Fitting a minibinder to a single-stranded DNA-binding protein

An exposed sheet poses an awkward chemical problem: its aromatic and aliphatic side chains lie among charged groups and polar loops, all of which must give up some water when a partner settles over them. The site on this single-stranded DNA-binding protein from Selenomonas was such a surface, and the starting partner was a helical minibinder of 65 residues. All structures and binding outcomes described here were computed, and none was measured in an experiment.

Target sequence: MNVVSLSGRVAQEIKLYKTSNDNHVITINLAVKSDYFKEGEEPKTEFIPVTVWGKLAENCAAHLVKGQLIEIEGRLQRRSYEKDGERCYVTDAIAEKVHFLSKPARKEEASDDKGSKKSKAKKSA

Starting binder, which served as the first baseline: GEYSPEEFFSQMSRDELIENLSIFESNFEYAFPNGDDPPSSENGPSKADLEEIRSTLRRLIKEKQ

Computed backbone of the complex, before any changes:
Amino acid sequence: MNVVSLSGRVAQEIKLYKTSNDNHVITINLAVKSDYFKEGEEPKTEFIPVTVWGKLAENCAAHLVKGQLIEIEGRLQRRSYEKDGERCYVTDAIAEKVHFLSKPARKEEASDDKGSKKSKAKKSA
Amino acid sequence: GEYSPEEFFSQMSRDELIENLSIFESNFEYAFPNGDDPPSSENGPSKADLEEIRSTLRRLIKEKQ
């Protein structure tokens, strides 16, 4: 049995991409804090890549923003690759479920002056 | 707003592309342990999806030298 449950915050903006076969995919960089905490030490944060496919990926891209707290359920995998002659090991997850643990944050790129204009003071033609 | 694999990956560094290639190679073997019959299109890649992504990554890795 290979089952994982991870809770953490979305560390980076989520970008949705779609294959030529209309399948959607995202990769979430999930910031997971350790539950273990000793006096005088900071909680450790691990960044776990999480791959999401299909309709779940579309739903995540539509609702998740950077900093959003989520829980994923899925499977772990471990792979390696070579970089500059050295073997690097990566632990990542494939999500089967995603739970939104807090309400989606408002989009902060928009200001309060959207749609408001001084057009009422525009020229009288 | 959605990207193609090329648009999404083209912004990555060579090292990031190499890491992603290994991740999607792993996803392929995991997704199809018993052949070409994926259990669902909802939460899983097709063989063609993974082939497209891997081909894009390999080409971009070569081009970013």

Trial 1 combined the binder mutations Y30F and D49T. Y30, on helix 2, lay against target R75, while D49, on helix 3, hydrogen-bonded to target T19, N21 and N23 and touched W53. Computed binding fell sharply, leaving no reliable model of the complex. Threonine probably could not replace a carboxylate among those polar groups, though the missing tyrosine hydroxyl may also have mattered.

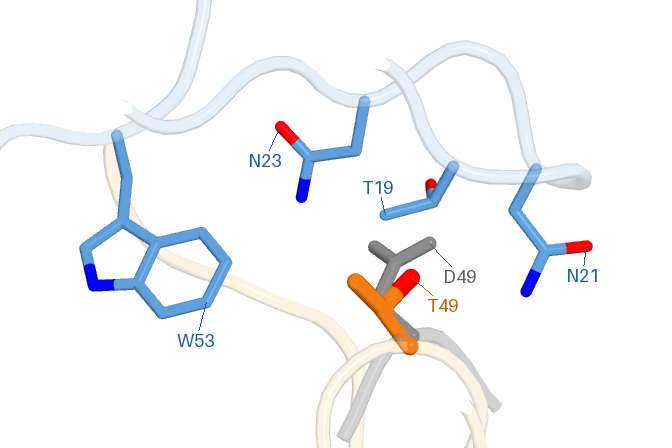
D49T beside target T19, N21, N23 and W53, with the old side chain in gray, the new one in orange and target residues in blue. Here and below, any dashes link polar atoms that lie close in one sampled model; the discussion ignores those that don't recur across predictions.

Trial 2 made I18S and I53Q, at isoleucines that rested on target Y81 and W53, respectively. The variant was a far poorer predicted binder and could not be placed with confidence. Both mutations put polar groups where hydrocarbon had covered an aromatic ring, a plausible cost at either site.

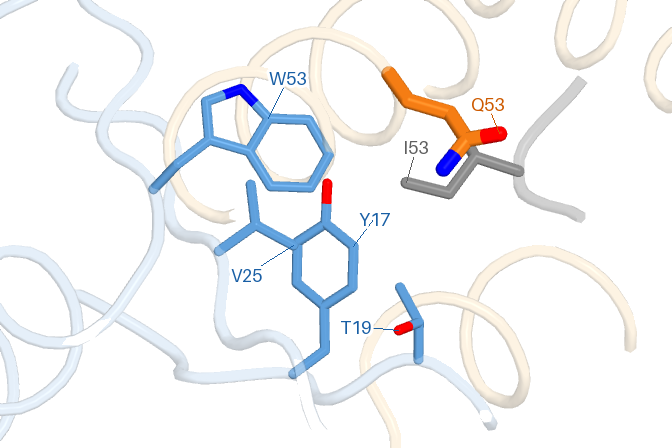
I53Q, laid onto the baseline pose, near target Y17, T19, V25 and W53.

Trial 3 brought F24K, S46V and E52D. Binder F24 sat against target V25 and W53, S46 grazed target N21 and N23, and E52 hydrogen-bonded to target S20. Predicted binding was much weaker, with no dependable pose. A lysine charge may have been unwelcome on the nonpolar patch, or the shorter aspartate may have fallen short of the serine.

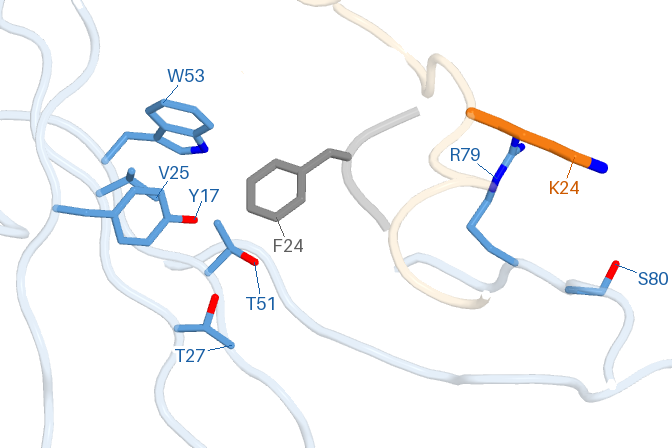
F24K, superimposed on the baseline pose, with target residues including V25, T51 and W53.

Trial 4 made D49E alone, at the aspartate bonded to target T19, N21 and N23. Computed binding dropped steeply, and the binder's position became uncertain. Because glutamate keeps the charge and adds only a methylene, negative charge was evidently not enough. The likely requirement was a carboxylate held at just the right distance from the helix.

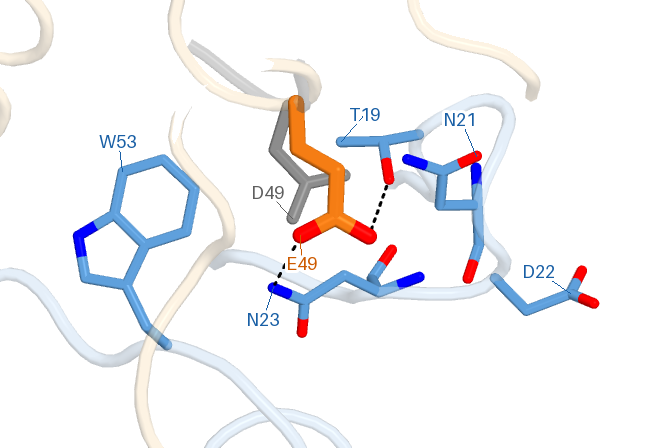
D49E beside target T19, N21, D22, N23 and W53.

Trial 5 joined F24M, E42S and D49Q. The binder's loop residue E42 had no lasting partner, whereas its F24 and D49 both touched target W53. This was a much poorer predicted binder, without a trustworthy pose. Glutamine has the extra length of glutamate and lacks its charge, but exchanging a flat ring for flexible methionine could have contributed too.

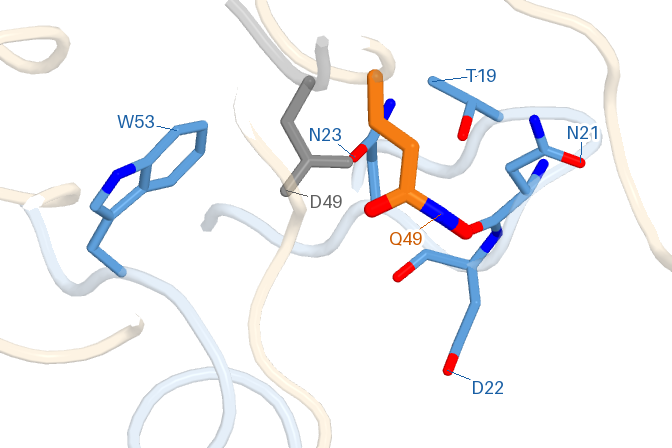
D49Q with target T19, N21, D22, N23 and W53.

Trial 6 introduced E2D, F8W and S22P. Binder E2 formed a salt bridge with target K18 and a hydrogen bond to H24, F8 leaned on target K15 and Y17, and S22 met target Y81. Computed binding went far down, and no clear complex emerged. Proline within helix 2 was a natural suspect, since it cannot donate a backbone hydrogen bond, but its effect was not isolated.

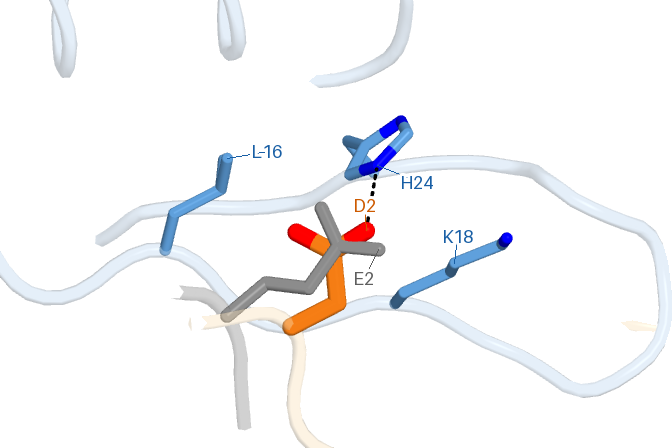
E2D near target L16, K18 and H24.

Trial 7 paired F8W with L50F, enlarging the residue beside target K15 and Y17 and a leucine that touched target W53. Predicted binding weakened greatly, and the pose was unresolved. Either larger ring may have crowded a contact that was already snug.

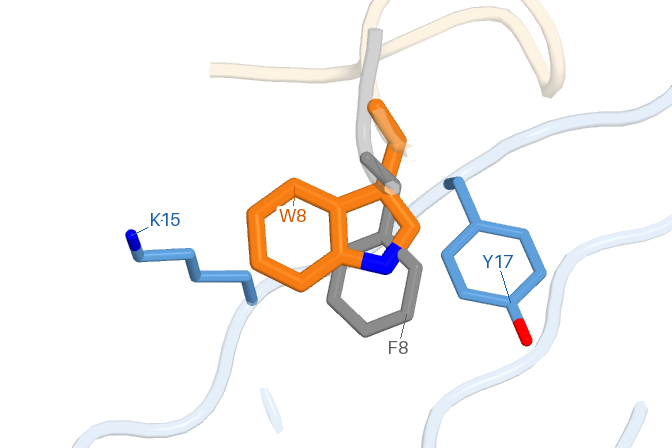
F8W beside target K15 and Y17.

Trial 8 made F8Y, I23D and D49N. Alongside the familiar contacts of F8 and D49, binder I23 only brushed target T51, Q77 and D92. The result was a far poorer predicted binder with no settled orientation. Asparagine preserves aspartate's size but trades an acceptor for a donor and loses the charge. The new aspartate at position 23 might also have been repelled by target D92.

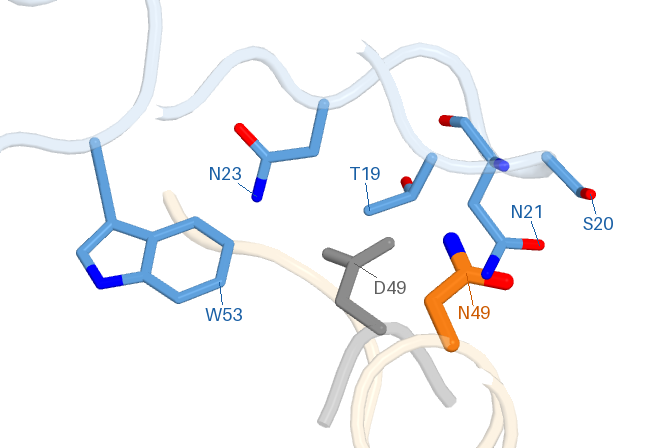
D49N, overlaid on the baseline pose, among target T19, S20, N21, N23 and W53.

Trial 9 combined N43F, S46Q and D49H. Binder N43 lightly touched target W53, L56 and E96, and S46 skirted the target asparagines that D49 bonded. Computed binding went down heavily, again without a credible pose. A bulky imidazole probably fitted that polar niche badly. Every replacement of D49 so far had accompanied a large loss, although only glutamate had been tested alone.

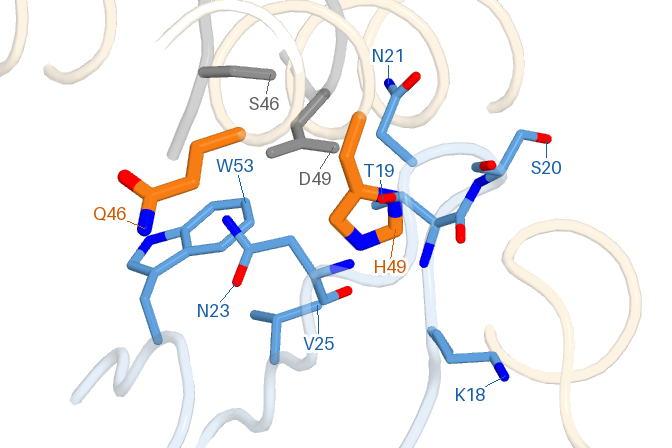
D49H and S46Q, laid onto the baseline pose, near target residues including T19, N21, N23 and W53.

Trial 10 made P5V in helix 1, where proline touched target T19. Predicted binding was stronger, and this variant became the baseline. Valine kept that contact, reached target Y17 and formed a main-chain hydrogen bond with the backbone of target K18. Unlike proline, valine has an amide hydrogen to donate, which likely extended the pairing that binder Y3 already made along this strand. Farther away, binder F24 gained a contact with target T51.

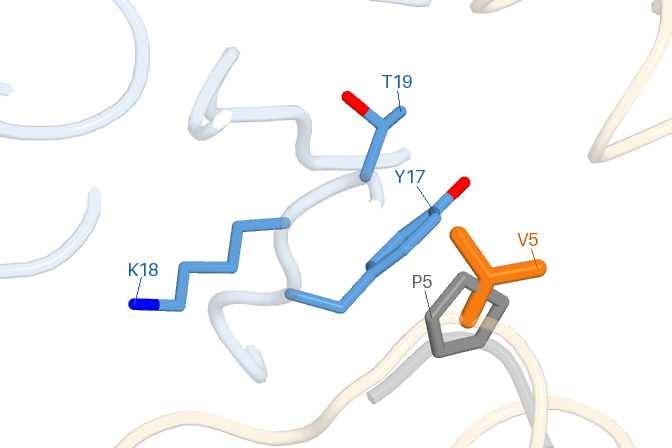
P5V alongside target Y17, K18 and T19.

Trial 11 tested E42N, at a loop residue that now just reached target G54. Computed binding was essentially unchanged, so the baseline stayed. The asparagine found no steady partner, and the contacts gained and lost along helix 2 brought no apparent net benefit.

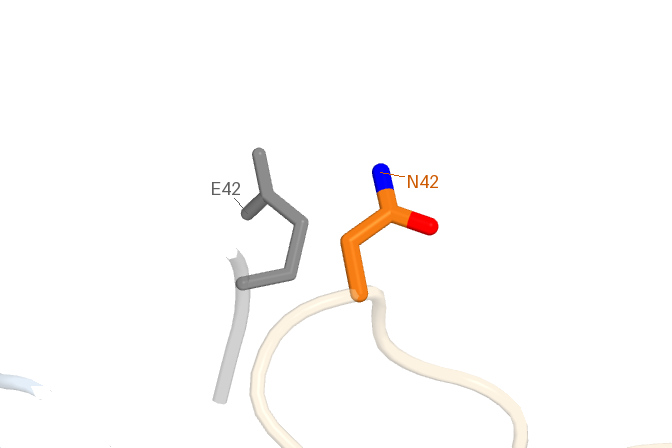
E42N, with no target residue near enough to be drawn.

Trial 12 introduced E2P, E19F and G44E. Binder E2 still paired with target K18, E19 grazed target Y81 and V90, and the G44 backbone bonded to target N23. Computed binding went up, and all three mutations were carried forward. Proline gave up the salt bridge but nestled against target L16, Y17, K18 and H24, while phenylalanine covered target P49 and V90. The new glutamate kept the backbone bond and paired with target R75, although it also approached the like charge of target E96. Broader nonpolar contact was a plausible source of the gain, but no single mutation could be credited.

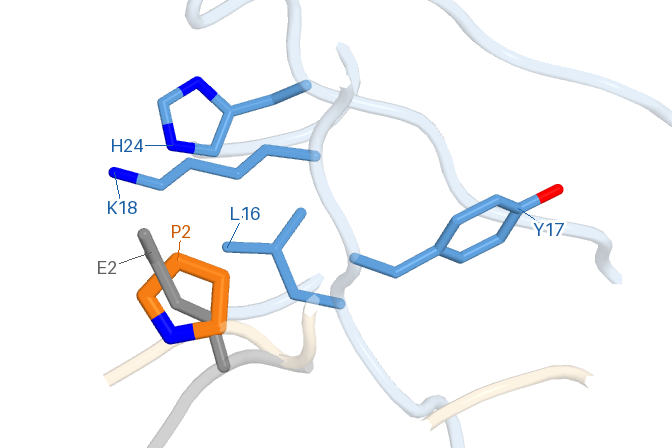
E2P among target L16, Y17, K18 and H24.

Trial 13 made S26G and A31F on helix 2. The serine lay against target R79, and the alanine had no consistent contact. The pair gave a better predicted binder and entered the baseline. Glycine barely reached target Q77 and R79, but the new phenylalanine settled against target W53 and I94. Covering that hydrophobic surface probably outweighed the loss of the serine contact and of the salt bridge from binder E44, though glycine may have helped by making room.

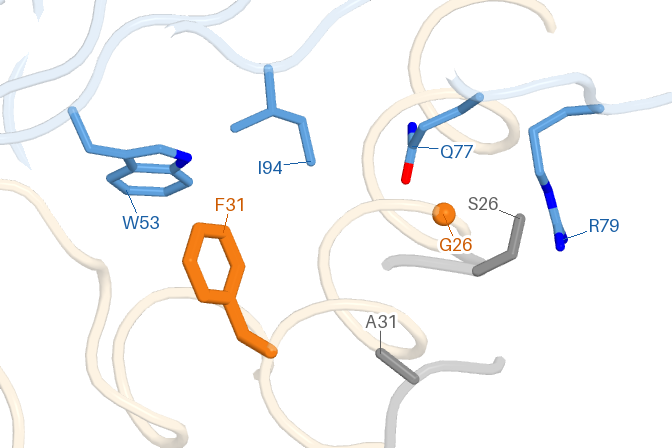
S26G and A31F with target W53, Q77, R79 and I94.

Trial 14 combined I23F, Y30F and A48L. Binder I23 now contacted target V90 and D92, Y30 hydrogen-bonded to target R75 and touched I94, and A48 skimmed target N21. Predicted binding was weaker, and the mutations were dropped. Binder F23 met target T51, R79 and D92 but no longer V90. Binder F30 stayed against target R75, bonding to it through the backbone, and L48 remained peripheral. The extra bulk at position 23 may have disturbed nearby packing, since binder F19 lost target P49, or the tyrosine hydroxyl may have been missed.

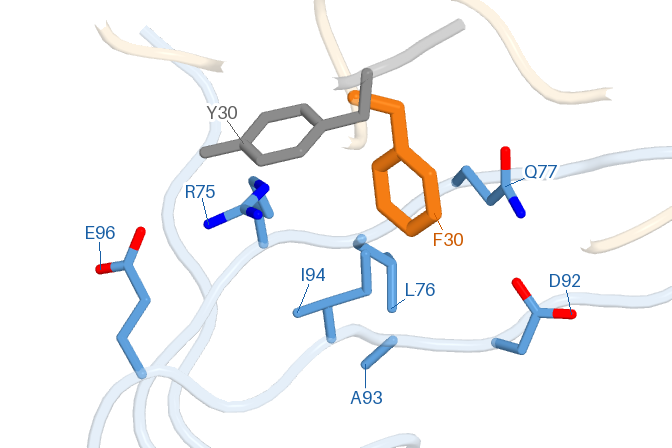
Y30F near target residues including R75, Q77, I94 and E96.

Trial 15 made F24W alone, where phenylalanine covered target V25, T51 and W53. Computed binding went down, so phenylalanine was retained. Tryptophan touched the same residues, but binder N27 lost its hydrogen bond to target W53, while binder I23 gained a backbone bond to target Q77. The larger ring perhaps nudged helix 2 into a less favorable seat.

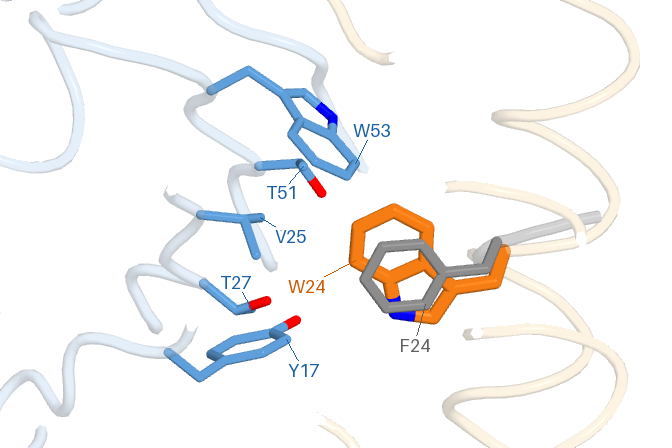
F24W beside target Y17, V25, T27, T51 and W53.

Trial 16 brought F19I, S22A and L50V. Binder F19 contacted target P49, Y81 and V90, S22 touched target Y81 and bonded through its backbone to R79, and L50 rested on target W53. Predicted binding strengthened, making this the new baseline. Isoleucine kept target Y81 and V90, alanine preserved the serine's interactions, and valine still met the tryptophan. With no new partners, the contacts did not explain the gain. Alanine's preference for helices, or an easier fit of smaller side chains, may have contributed.

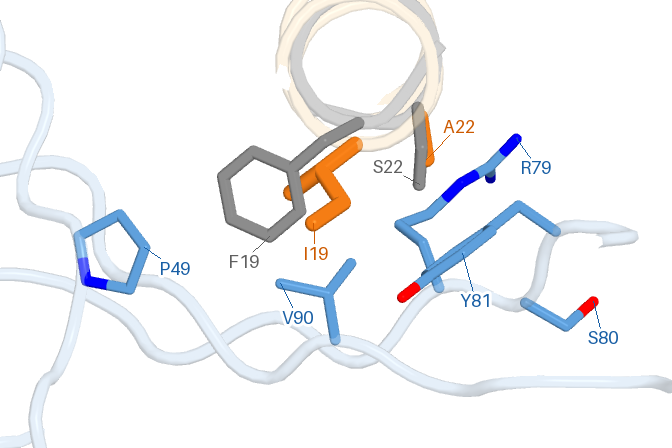
S22A and F19I near target P49, R79, S80, Y81 and V90.

Trial 17 paired Y3F with F31Y. Binder Y3 lay on target K15 and Y17 and made backbone bonds with L16 and K18, while binder F31 covered target W53 and I94. Computed binding held about level, and the baseline was kept. Both rings retained their contacts, suggesting that a hydroxyl mattered little at either position, although opposing effects could have cancelled.

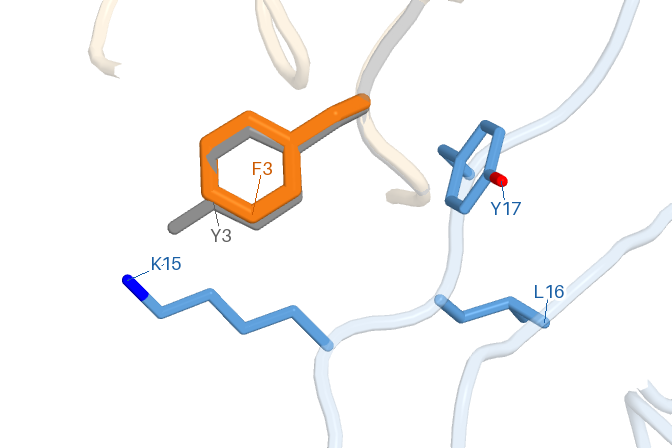
Y3F alongside target K15, L16 and Y17.

The best design was therefore that of trial 16, carrying E2P, P5V, E19I, S22A, S26G, A31F, G44E and L50V. It was a far better predicted binder than the starting design, with a confidently modelled interface.

Final binder: GPYSVEEFFSQMSRDELIINLAIFEGNFEYFFPNGDDPPSSENEPSKADVEEIRSTLRRLIKEKQ

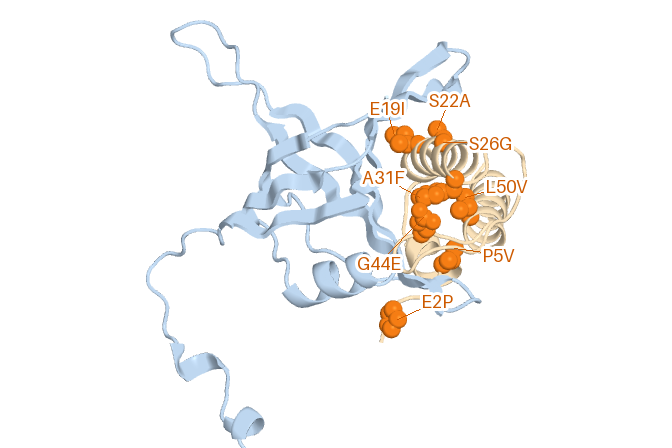
The whole final complex, with the target in pale blue, the binder in pale orange and side chains that differ from the start as orange spheres.

Taken together, the predictions favored a binder that paired its backbone with target L16 and K18 through positions 3 and 5, with valine preferred to proline at 5 and aromatic rings at 3, 8 and 9 around target Y17. They favored a nonpolar collar around target W53, supplied by binder F24, F31, P45, V50 and I53, and compact aliphatic residues at 18, 19, 22 and 23 over target Y81 and V90. At the target's polar turn from T19 to N23, they favored aspartate at binder position 49, with E52 bonding alongside it. The clearest changes to avoid were lengthening that aspartate and enlarging binder F24 to tryptophan. More tentatively, because the mutations came in groups, the predictions disfavored other replacements at 49, polar or charged residues at 18, 23, 24 and 53, extra bulk at 8, 23 and 50, removal of the hydroxyl at 30, and proline within helix 2.